# A helical minibinder against an actinomycete sortase

The target was a sortase from Actinomycetota, possibly a single domain of the full protein. The binder was a small helical protein of 84 residues.

Target sequence: MLPSYSANATSLIQAKTYKRVGTLSISKLKVTSPIYMGITDDVFNRGIGQWPGSAKPGTRGNLVLGGHRTSAQREFADIDRLRGGDIISISLGTKTHKYVVTGHMIVKPTSVWITDQTSSATLTLFSCHPKGKITSRYVVRAVLRT

Starting binder: YTEEDEIVDAIAIINSILGEPAEDPEHNEGAEKVDMSIRDSKKLLRMIDNFIKQFKKNKKAQRILKLYKKFVEKILKRKEKEEQ

The two are predicted to dock like this:
């Protein structure tokens, strides 16, 4: 059963397409997943979602990606195994961008500041829970490897 | 990828941040349940204002976004009083 606040958004305005923005790979976790624009549950049921308005892979600014930990699409089930120095790769066309993990944190869902723009090229991964109970987000930070 | 997709994404952003308390944004009690800092509340209001400008020709989007705006304004005013 989907949370009612997502159902309210869908019932008012119906999304019709998925915009593919790249492929996420994390070798340590054996994760390879498409990235789509948006953070709706239907996106997370298909892969990883990019926070709309966040930076593009490989550019300066904060690229923000979300994924489920506990649903059928559990790409972020094991992101708590990531440690400083681990590599996260994002492929777009023929280019691959590698980000190096710098740390992690646990935040409240209302901690909008994790999406704040950065001056350098950074990556923020956050966990999403299926609808029902949302008590915290697991967040991984990384920087583009030059 | 259409304007409708962009509007659904905007609403999903707001719901992802506010959660279940904002399920019915006309409801007063929901705003009292949200623990959000003054800084994050102001950031969310700026995001909502930008969405309102972006989707100004869509009447449904305007109605929904303005409801969320009032909801978040309630959170901010409460937090500002608590810190004064």
């Amino acid at each position: 059963m989907l949370p009612s606040y997502s159902a309210n958004a869908t019932s008012l305005i119906q999304a019709k397409t998925y915009k593919r923005v790249g492929t996420l790979s994390i070798s340590k976790l054996k994760v390879t997943s498409p990235i789509y624009m948006g953070i709706t549950d239907d996106v997370f049921n298909r892969g990883i979602g990019q926070w709309p308005g966040s930076a593009k892979p490989g550019t300066r600014g904060n690229l923000v990606l979300g994924g489920h930990r506990t649903s059928a699409q559990r790409e972020f089930a094991d992101i708590d195994r990531l440690r400083g120095g681990d590599i996260i790769s994002i492929s777009l066309g023929t280019k691959t961008h590698k980000y190096v993990v710098t740390g992690h944190m646990i935040v409240k869902p209302t901690s909008v500041w994790i999406t704040d723009q950065t001056s350098s090229a950074t990556l923020t991964l956050f966990s999403c829970h299926p609808k029902g109970k949302i008590t915290s987000r697991y967040v991984v930070r990384a920087v583009l490897r030059t | 990828y259409t304007e409708e997709d962009e509007i659904v994404d905007a609403i999903a952003i707001i719901n992802s941040i506010l959660g279940e308390p904002a399920e019915d944004p006309e409801h007063n009690e929901g705003a009292e349940k949200v623990d959000m800092s003054i800084r994050d509340s102001k950031k969310l209001l700026r995001m909502i204002d930008n969405f309102i400008k972006q989707f100004k020709k869509n009447k449904k989007a305007q109605r929904i976004l303005k409801l969320y705006k009032k909801f978040v304004e309630k959170i901010l005013k409460r937090k500002e009083k608590e810190e004064q």

The binder's first helix lay along the target, with Ala12 and Ile13 against a patch formed by target Ile39, Thr40, Trp51 and Pro52, and Ser16 hydrogen-bonded to target Arg137. A binder loop and the third helix met the target stretch from Lys108 to Asp116. In the fourth helix, Ile64 touched target Leu12.

All structures and effects on binding described here were computed, and none was measured. Each trial was made on, and compared with, the best design so far, called the parent.

## Trial 1: Position 60

Carrying leucine in place of Lys60, the binder was essentially unchanged in predicted binding. The lysine, in the fourth helix, had only grazed target Leu12, and the leucine found no lasting partner. There was apparently little to lose here, and the parent was retained.

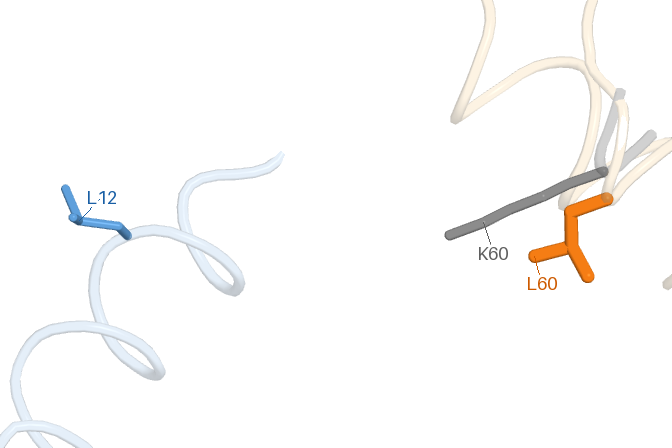
Leucine in place of Lys60 near target Leu12, with the old side chain gray, the new one orange and target residues blue, as in every close-up. The close-ups each come from a single predicted structure, whose polar contacts are dashed; the text follows the consensus of the predictions, so the two can differ.

## Trial 2: Position 16

Checked in silico, aspartate in place of Ser16 looked like a severe downgrade. This first-helix serine had held target Arg137 through hydrogen bonding that included a backbone bond, whereas the variant could not be placed reliably on the target. An acid beside an arginine is attractive in principle, but the site may have been too tight for a larger, charged group.

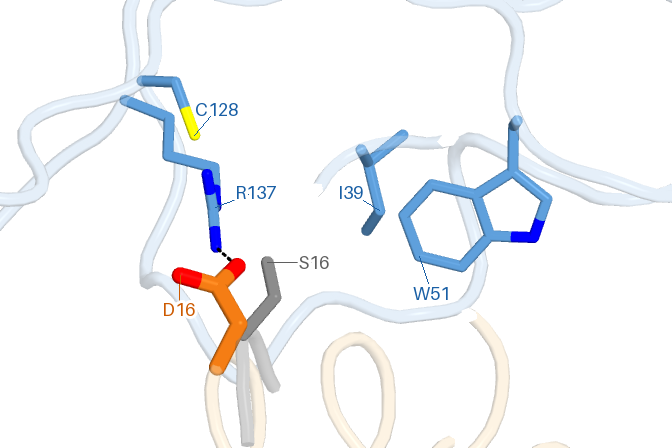
Aspartate in place of Ser16, with target Ile39, Trp51, Cys128 and Arg137.

## Trial 3: Positions 23 and 65

Glutamine in place of Glu23, with phenylalanine in place of Leu65, was a predicted winner for binding. Loop residue 23 exchanged a glancing contact with target Tyr5 for one with Ser4, and residue 65, in the fourth helix, had no regular target contact in either form. The contacts did not explain the gain, and neither mutation could be credited alone. Both entered the new parent.

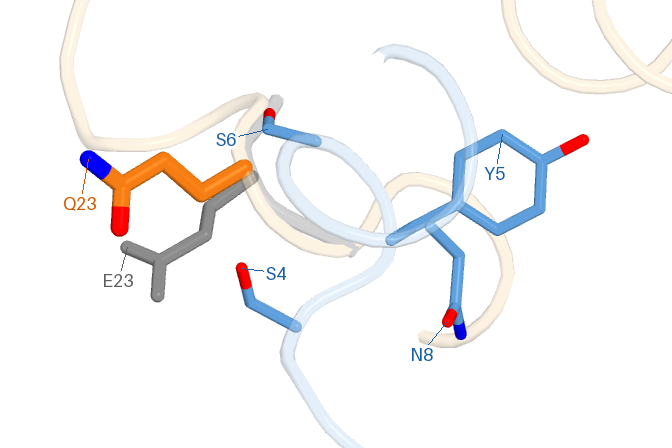
Glutamine in place of Glu23, with target Ser4, Tyr5, Ser6 and Asn8.

## Trial 4: Position 7

With valine in place of Ile7, modelled affinity hardly moved. This first-helix residue had touched target Ile13 in the starting model, but it had no persistent contact in the parent, and neither did the valine. Trimming a carbon seemed to cost nothing, and isoleucine stayed.

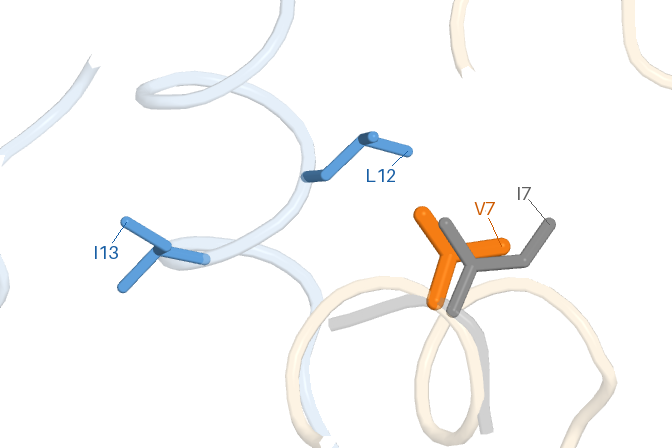
Valine in place of Ile7, with target Leu12 and Ile13.

## Trial 5: Positions 9 and 34

The computed outcome of phenylalanine in place of Asp9 and serine in place of Val34 was a large loss. Asp9, in the first helix, had rested against target Pro52, while the loop residue Val34 had brushed Thr110. No dependable bound arrangement emerged for the variant. The ring may have crowded the interface, or the serine may have loosened the loop; the pairing left this open.

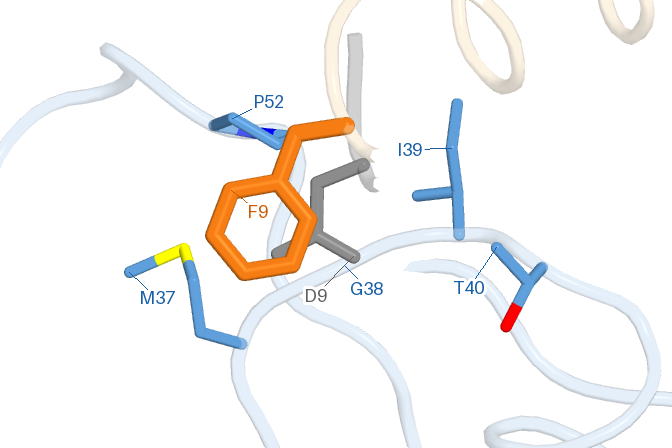
Phenylalanine in place of Asp9, with target Met37, Gly38, Ile39, Thr40 and Pro52.

## Trial 6: Position 40

With arginine in place of Asp40, the binder was badly impaired in predicted binding. From the third helix, the aspartate had nestled against target Ser111, Val112 and Trp113, hydrogen-bonding to the backbone of the last two. A carboxylate suits the free backbone NH groups at the start of a helix, as here. Arginine, long and positive, presumably could not fill that role, and the variant's placement was uncertain.

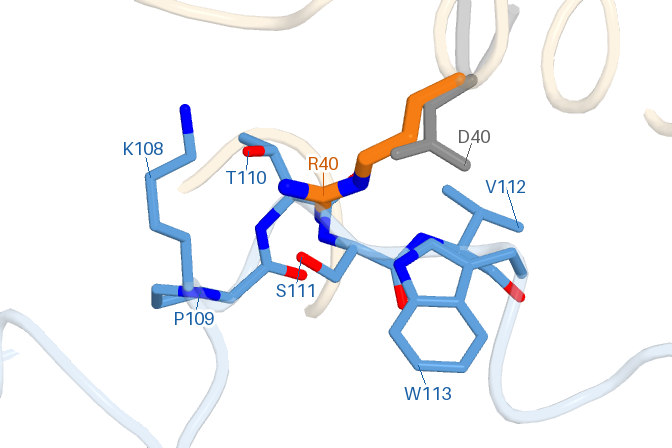
Arginine in place of Asp40, laid onto the parent's pose, with target Lys108 through Trp113.

## Trial 7: Position 40

Glutamate in place of Asp40 also looked like a major downgrade in silico. It gave up the backbone bonds to target Val112 and Trp113, reaching instead to Lys108 for a salt bridge and Thr110 for a hydrogen bond. Binder Asp35 lost its own bonds to those same partners, and Ser16 lost a hydrogen bond to target Arg137. Charge alone was evidently insufficient: one extra methylene seemed to put the carboxylate out of register.

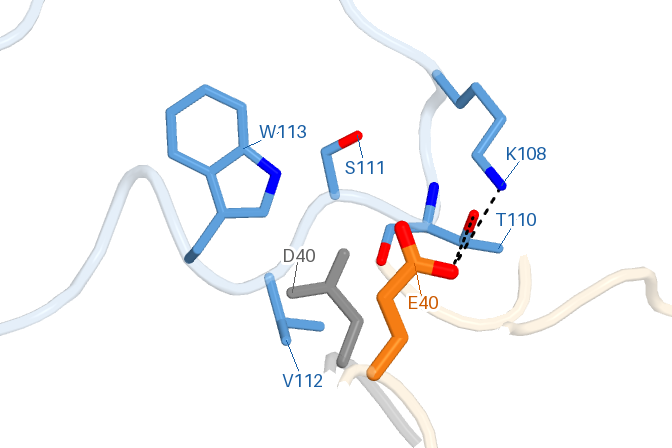
Glutamate in place of Asp40, with target Lys108, Thr110, Ser111, Val112 and Trp113.

## Trial 8: Positions 7 and 34

Glycine in place of Ile7, with methionine in place of Val34, was a heavy loser in the prediction. The isoleucine had no firm target contact and the valine only skimmed target Thr110, yet the variant had no credible docked position. Lost contacts could hardly account for this. Glycine may have weakened the first helix, or methionine may have disturbed the loop.

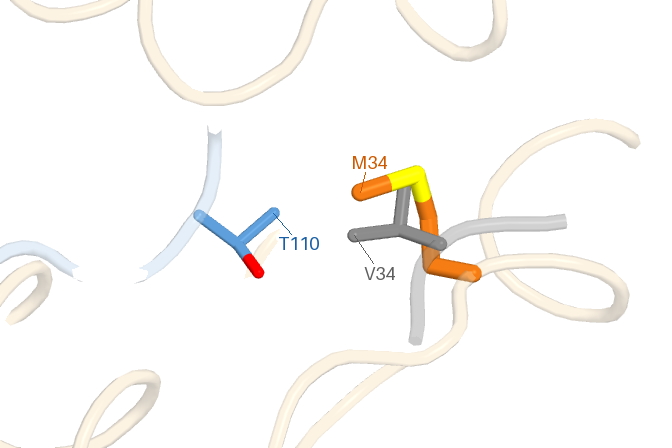
Methionine in place of Val34, with target Thr110.

## Trial 9: Positions 5 and 36

With tryptophan in place of Asp5 and histidine in place of Met36, expected affinity fell steeply. Asp5, early in the first helix, had hydrogen-bonded to target Thr17, and Met36 had leaned from its loop onto Thr110. The variant's position on the target was unresolved. Either ring might have fitted poorly where a small acid or a flexible chain had served.

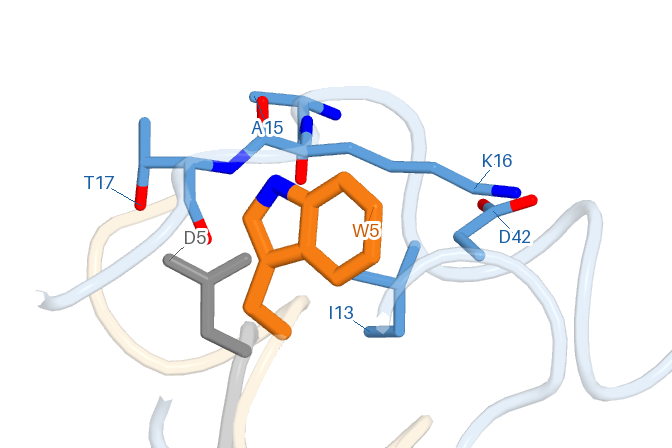
Tryptophan in place of Asp5, laid onto the parent's pose, with target Ile13, Ala15, Lys16, Thr17 and Asp42.

## Trial 10: Position 15

The predicted outcome of tyrosine in place of Asn15 was an improvement. The asparagine, in the first helix, had not engaged the target consistently, but the tyrosine lay against target Pro3 and Tyr5. Proline and aromatic side chains offer good surfaces for a ring, so the added packing was a plausible cause. This variant became the parent.

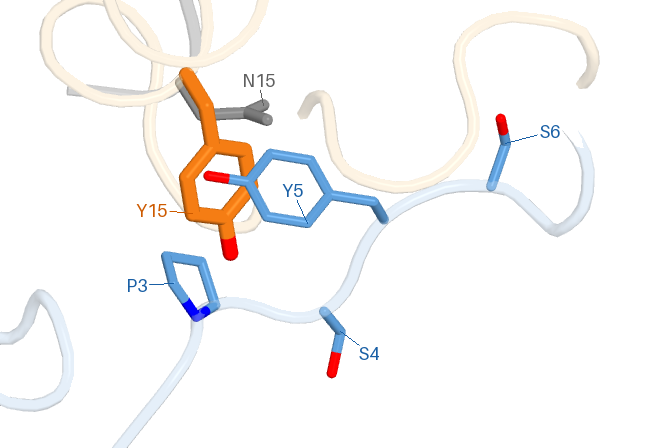
Tyrosine in place of Asn15, with target Pro3, Ser4, Tyr5 and Ser6.

## Trial 11: Positions 35 and 36

Carrying phenylalanine in place of Asp35 and glutamine in place of Met36, the binder was greatly impaired in modelled binding. Asp35 had formed a salt bridge with target Lys108 and a backbone hydrogen bond with Thr110, which Met36 also touched. No trustworthy complex was obtained. Phenylalanine cannot form a salt bridge, a likely cost, although the glutamine may have contributed.

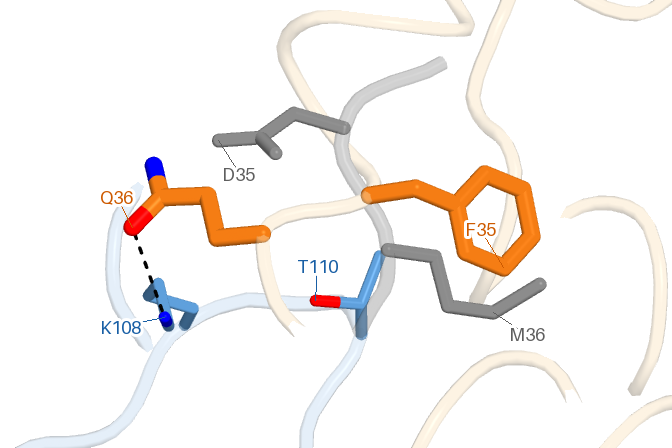
Phenylalanine in place of Asp35 and glutamine in place of Met36, with target Lys108 and Thr110.

## Trial 12: Position 15

Evaluated computationally, glutamine in place of Tyr15 looked like a downgrade. The contacts with target Pro3 and Tyr5 disappeared, and nothing stable replaced them. Like the original asparagine, glutamine offered an amide but no ring, supporting the inference that the tyrosine helped through its broad, flat surface. Tyrosine was kept.

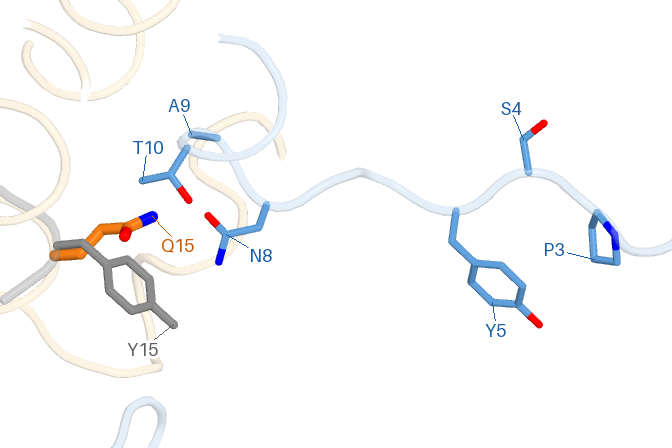
Glutamine in place of Tyr15, with target Pro3, Ser4, Tyr5, Asn8, Ala9 and Thr10.

## Trial 13: Positions 43 and 60

Tyrosine in place of Lys43, with glutamate in place of Lys60, was predicted to lose by a wide margin. In the third helix, the tyrosine kept contact with target Val112 but traded the salt bridge to Asp116 for a hydrogen bond to Thr115. Glu60 settled against target Leu12, where the lysine had only skirted Asn8 and Ser11.

The first helix also changed partners. Asp9 gained packing with target Lys16, and Ile11 with Leu12 and Ile13, but Tyr15 left target Pro3 and Tyr5, and Ser16 lost a hydrogen bond to Arg137. The new contacts apparently did not repay the losses, for which neither mutation could be singled out.

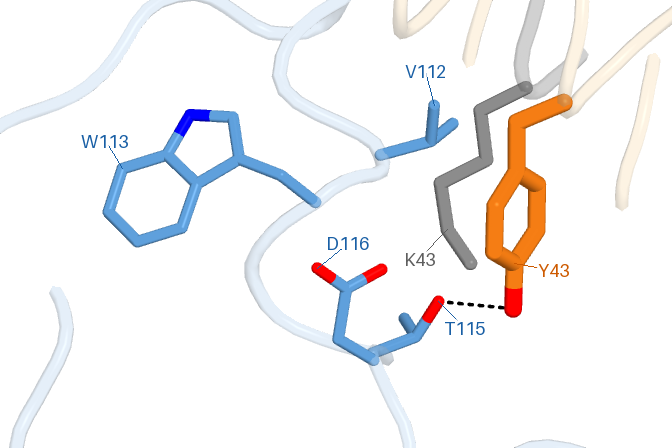
Tyrosine in place of Lys43, with target Val112, Trp113, Thr115 and Asp116.

## Trial 14: Position 60

With arginine in place of Lys60, computed affinity stayed about level. The faint contacts with target Asn8 and Ser11 vanished, and binder Tyr15 slipped off target Pro3 without evident cost. As with leucine earlier, position 60 behaved as a peripheral site. The parent stood.

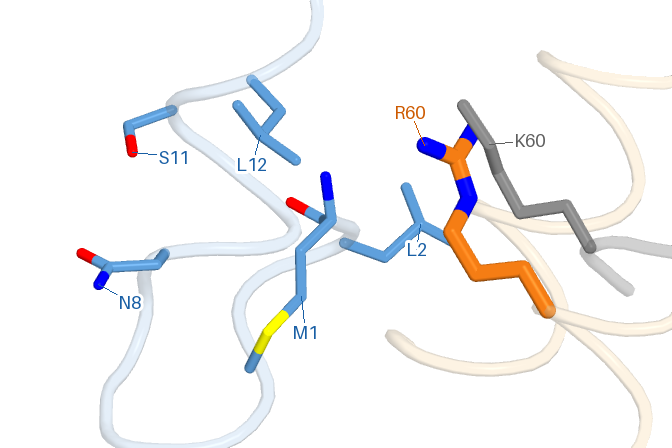
Arginine in place of Lys60, with target Met1, Leu2, Asn8, Ser11 and Leu12.

## Trial 15: Positions 16 and 40

For proline in place of Ser16 and glutamine in place of Asp40, the modelled outcome was a severe loss. The parent residues had bonded to target Arg137 and to the backbone of Val112 and Trp113, respectively; the variant found no convincing seat. Proline lacks a hydroxyl and strains a helix, while glutamine has glutamate's extra length without the charge. Either might have been enough.

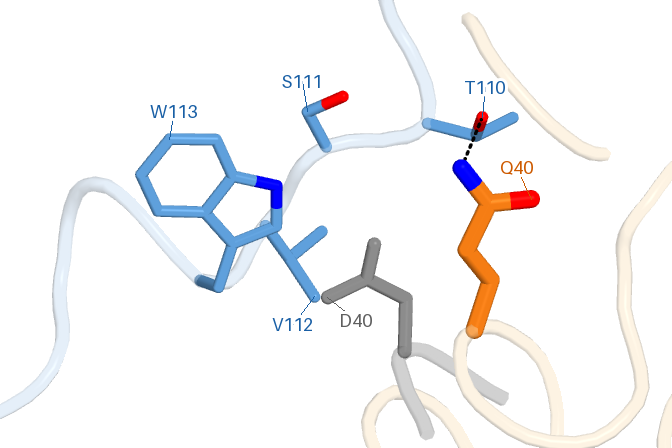
Glutamine in place of Asp40, with target Thr110, Ser111, Val112 and Trp113.

## Trial 16: Position 23

Bearing leucine in place of Gln23, the binder was about equal to its parent in predicted binding. The glutamine had lain against target Ser4, whereas the leucine just reached Ser6. Binder Tyr15 lost contact with target Tyr5, and Ile17 with Thr110. These contacts seemed to tolerate some rearrangement, and the amide appeared dispensable, though glutamine was retained.

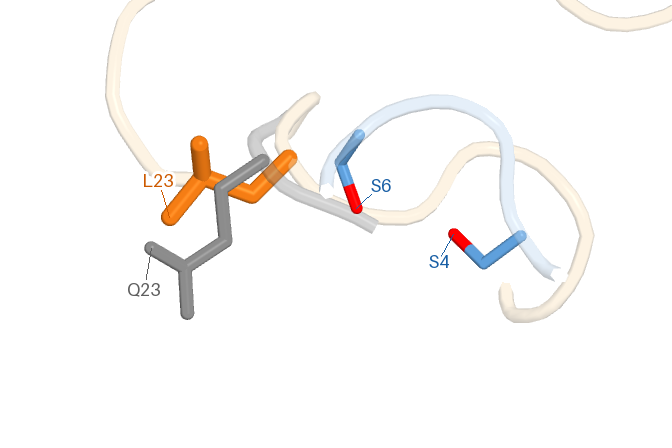
Leucine in place of Gln23, with target Ser4 and Ser6.

## Trial 17: Positions 15 and 60

In silico, arginine in place of Tyr15 with aspartate in place of Lys60 looked like a substantial downgrade. Neither new residue held on to the target. The packing against target Pro3 and Tyr5 was gone, as was a salt bridge from binder Asp9 to target Lys16. Removing the ring probably explained part of the loss. An acid at position 60 had now accompanied a large loss twice, but never as the sole mutation.

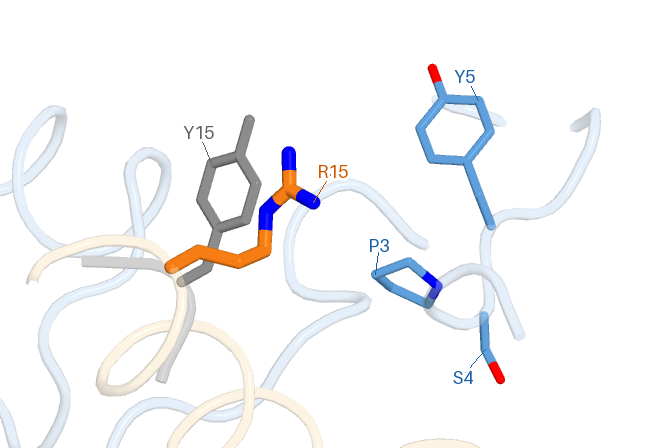
Arginine in place of Tyr15, with target Pro3, Ser4 and Tyr5.

## Trial 18: Positions 51 and 64

Tryptophan in place of Phe51, with leucine in place of Ile64, came out a winner for predicted binding. Binder residue 51, in the third helix, made no sustained target contact before or after, and residue 64 went from packing against target Asn8 to merely brushing it. The contacts offered no explanation, although better packing within the binder was conceivable. The pair was carried forward together.

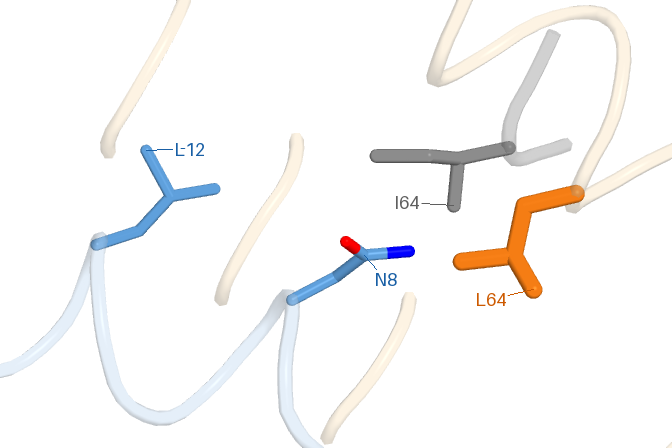
Leucine in place of Ile64, with target Asn8 and Leu12.

## Trial 19: Positions 20 and 43

With valine in place of Glu20 and tryptophan in place of Lys43, predicted affinity moved downward. The loop glutamate's marginal contact with target Gly132 disappeared. The tryptophan still met target Val112 but, like tyrosine before it, could not form the salt bridge to Asp116. That missing charge pair was the likelier cause, though it was not tested alone.

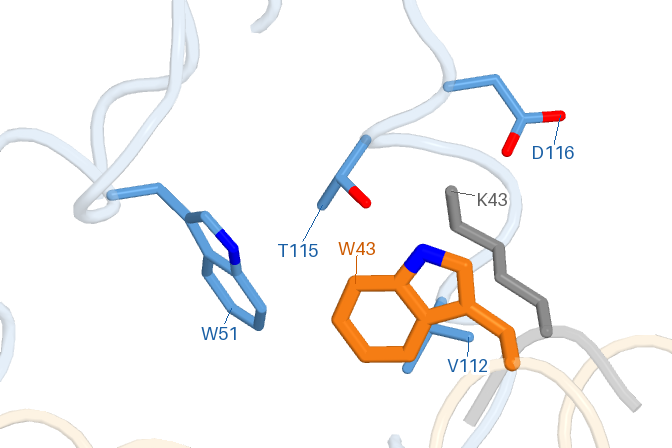
Tryptophan in place of Lys43, with target Trp51, Val112, Thr115 and Asp116.

## The resulting design

The best design was that of trial 18, carrying Tyr15, Gln23, Trp51, Leu64 and Phe65. Its predicted binding was far better than that of the start, and its interface was modelled with confidence.

Final binder: YTEEDEIVDAIAIIYSILGEPAQDPEHNEGAEKVDMSIRDSKKLLRMIDNWIKQFKKNKKAQRLFKLYKKFVEKILKRKEKEEQ

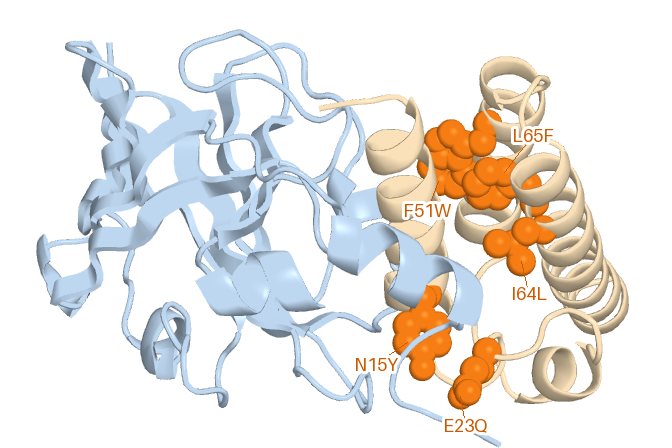
The whole final complex, with the target pale blue, the binder pale orange and side chains that differ from the start as orange spheres.

## What the predictions favored

The predictions favored short polar side chains at two anchors: binder Ser16 against target Arg137, and Asp40 against the backbone of Val112 and Trp113. Aspartate at 16, and arginine or even glutamate at 40, each brought a large predicted loss alone.

Around these lay complementary charges, with binder Asp9 facing target Lys16, Asp35 facing Lys108, and Arg39 and Lys43 facing Asp116. Aromatic replacements at 9, 35 and 43 were disfavored, although always alongside another mutation. Nonpolar packing came from binder Ala12, Ile13 and Ile17 across target Ile39, Trp51, Pro52 and Val112, and from Met36 on Thr110; of these, only Met36 was varied.

At binder position 15, tyrosine was favored over either amide, probably for packing near target Pro3 and Tyr5, though those contacts did not persist in the final model. Positions 7, 23 and 60 tolerated some substitutions, while glycine at 7, acids at 60 and changes at 34 remained suspect from paired trials. Overall, the predictions favored preserving the short anchors and salt bridges and seeking gains outside them.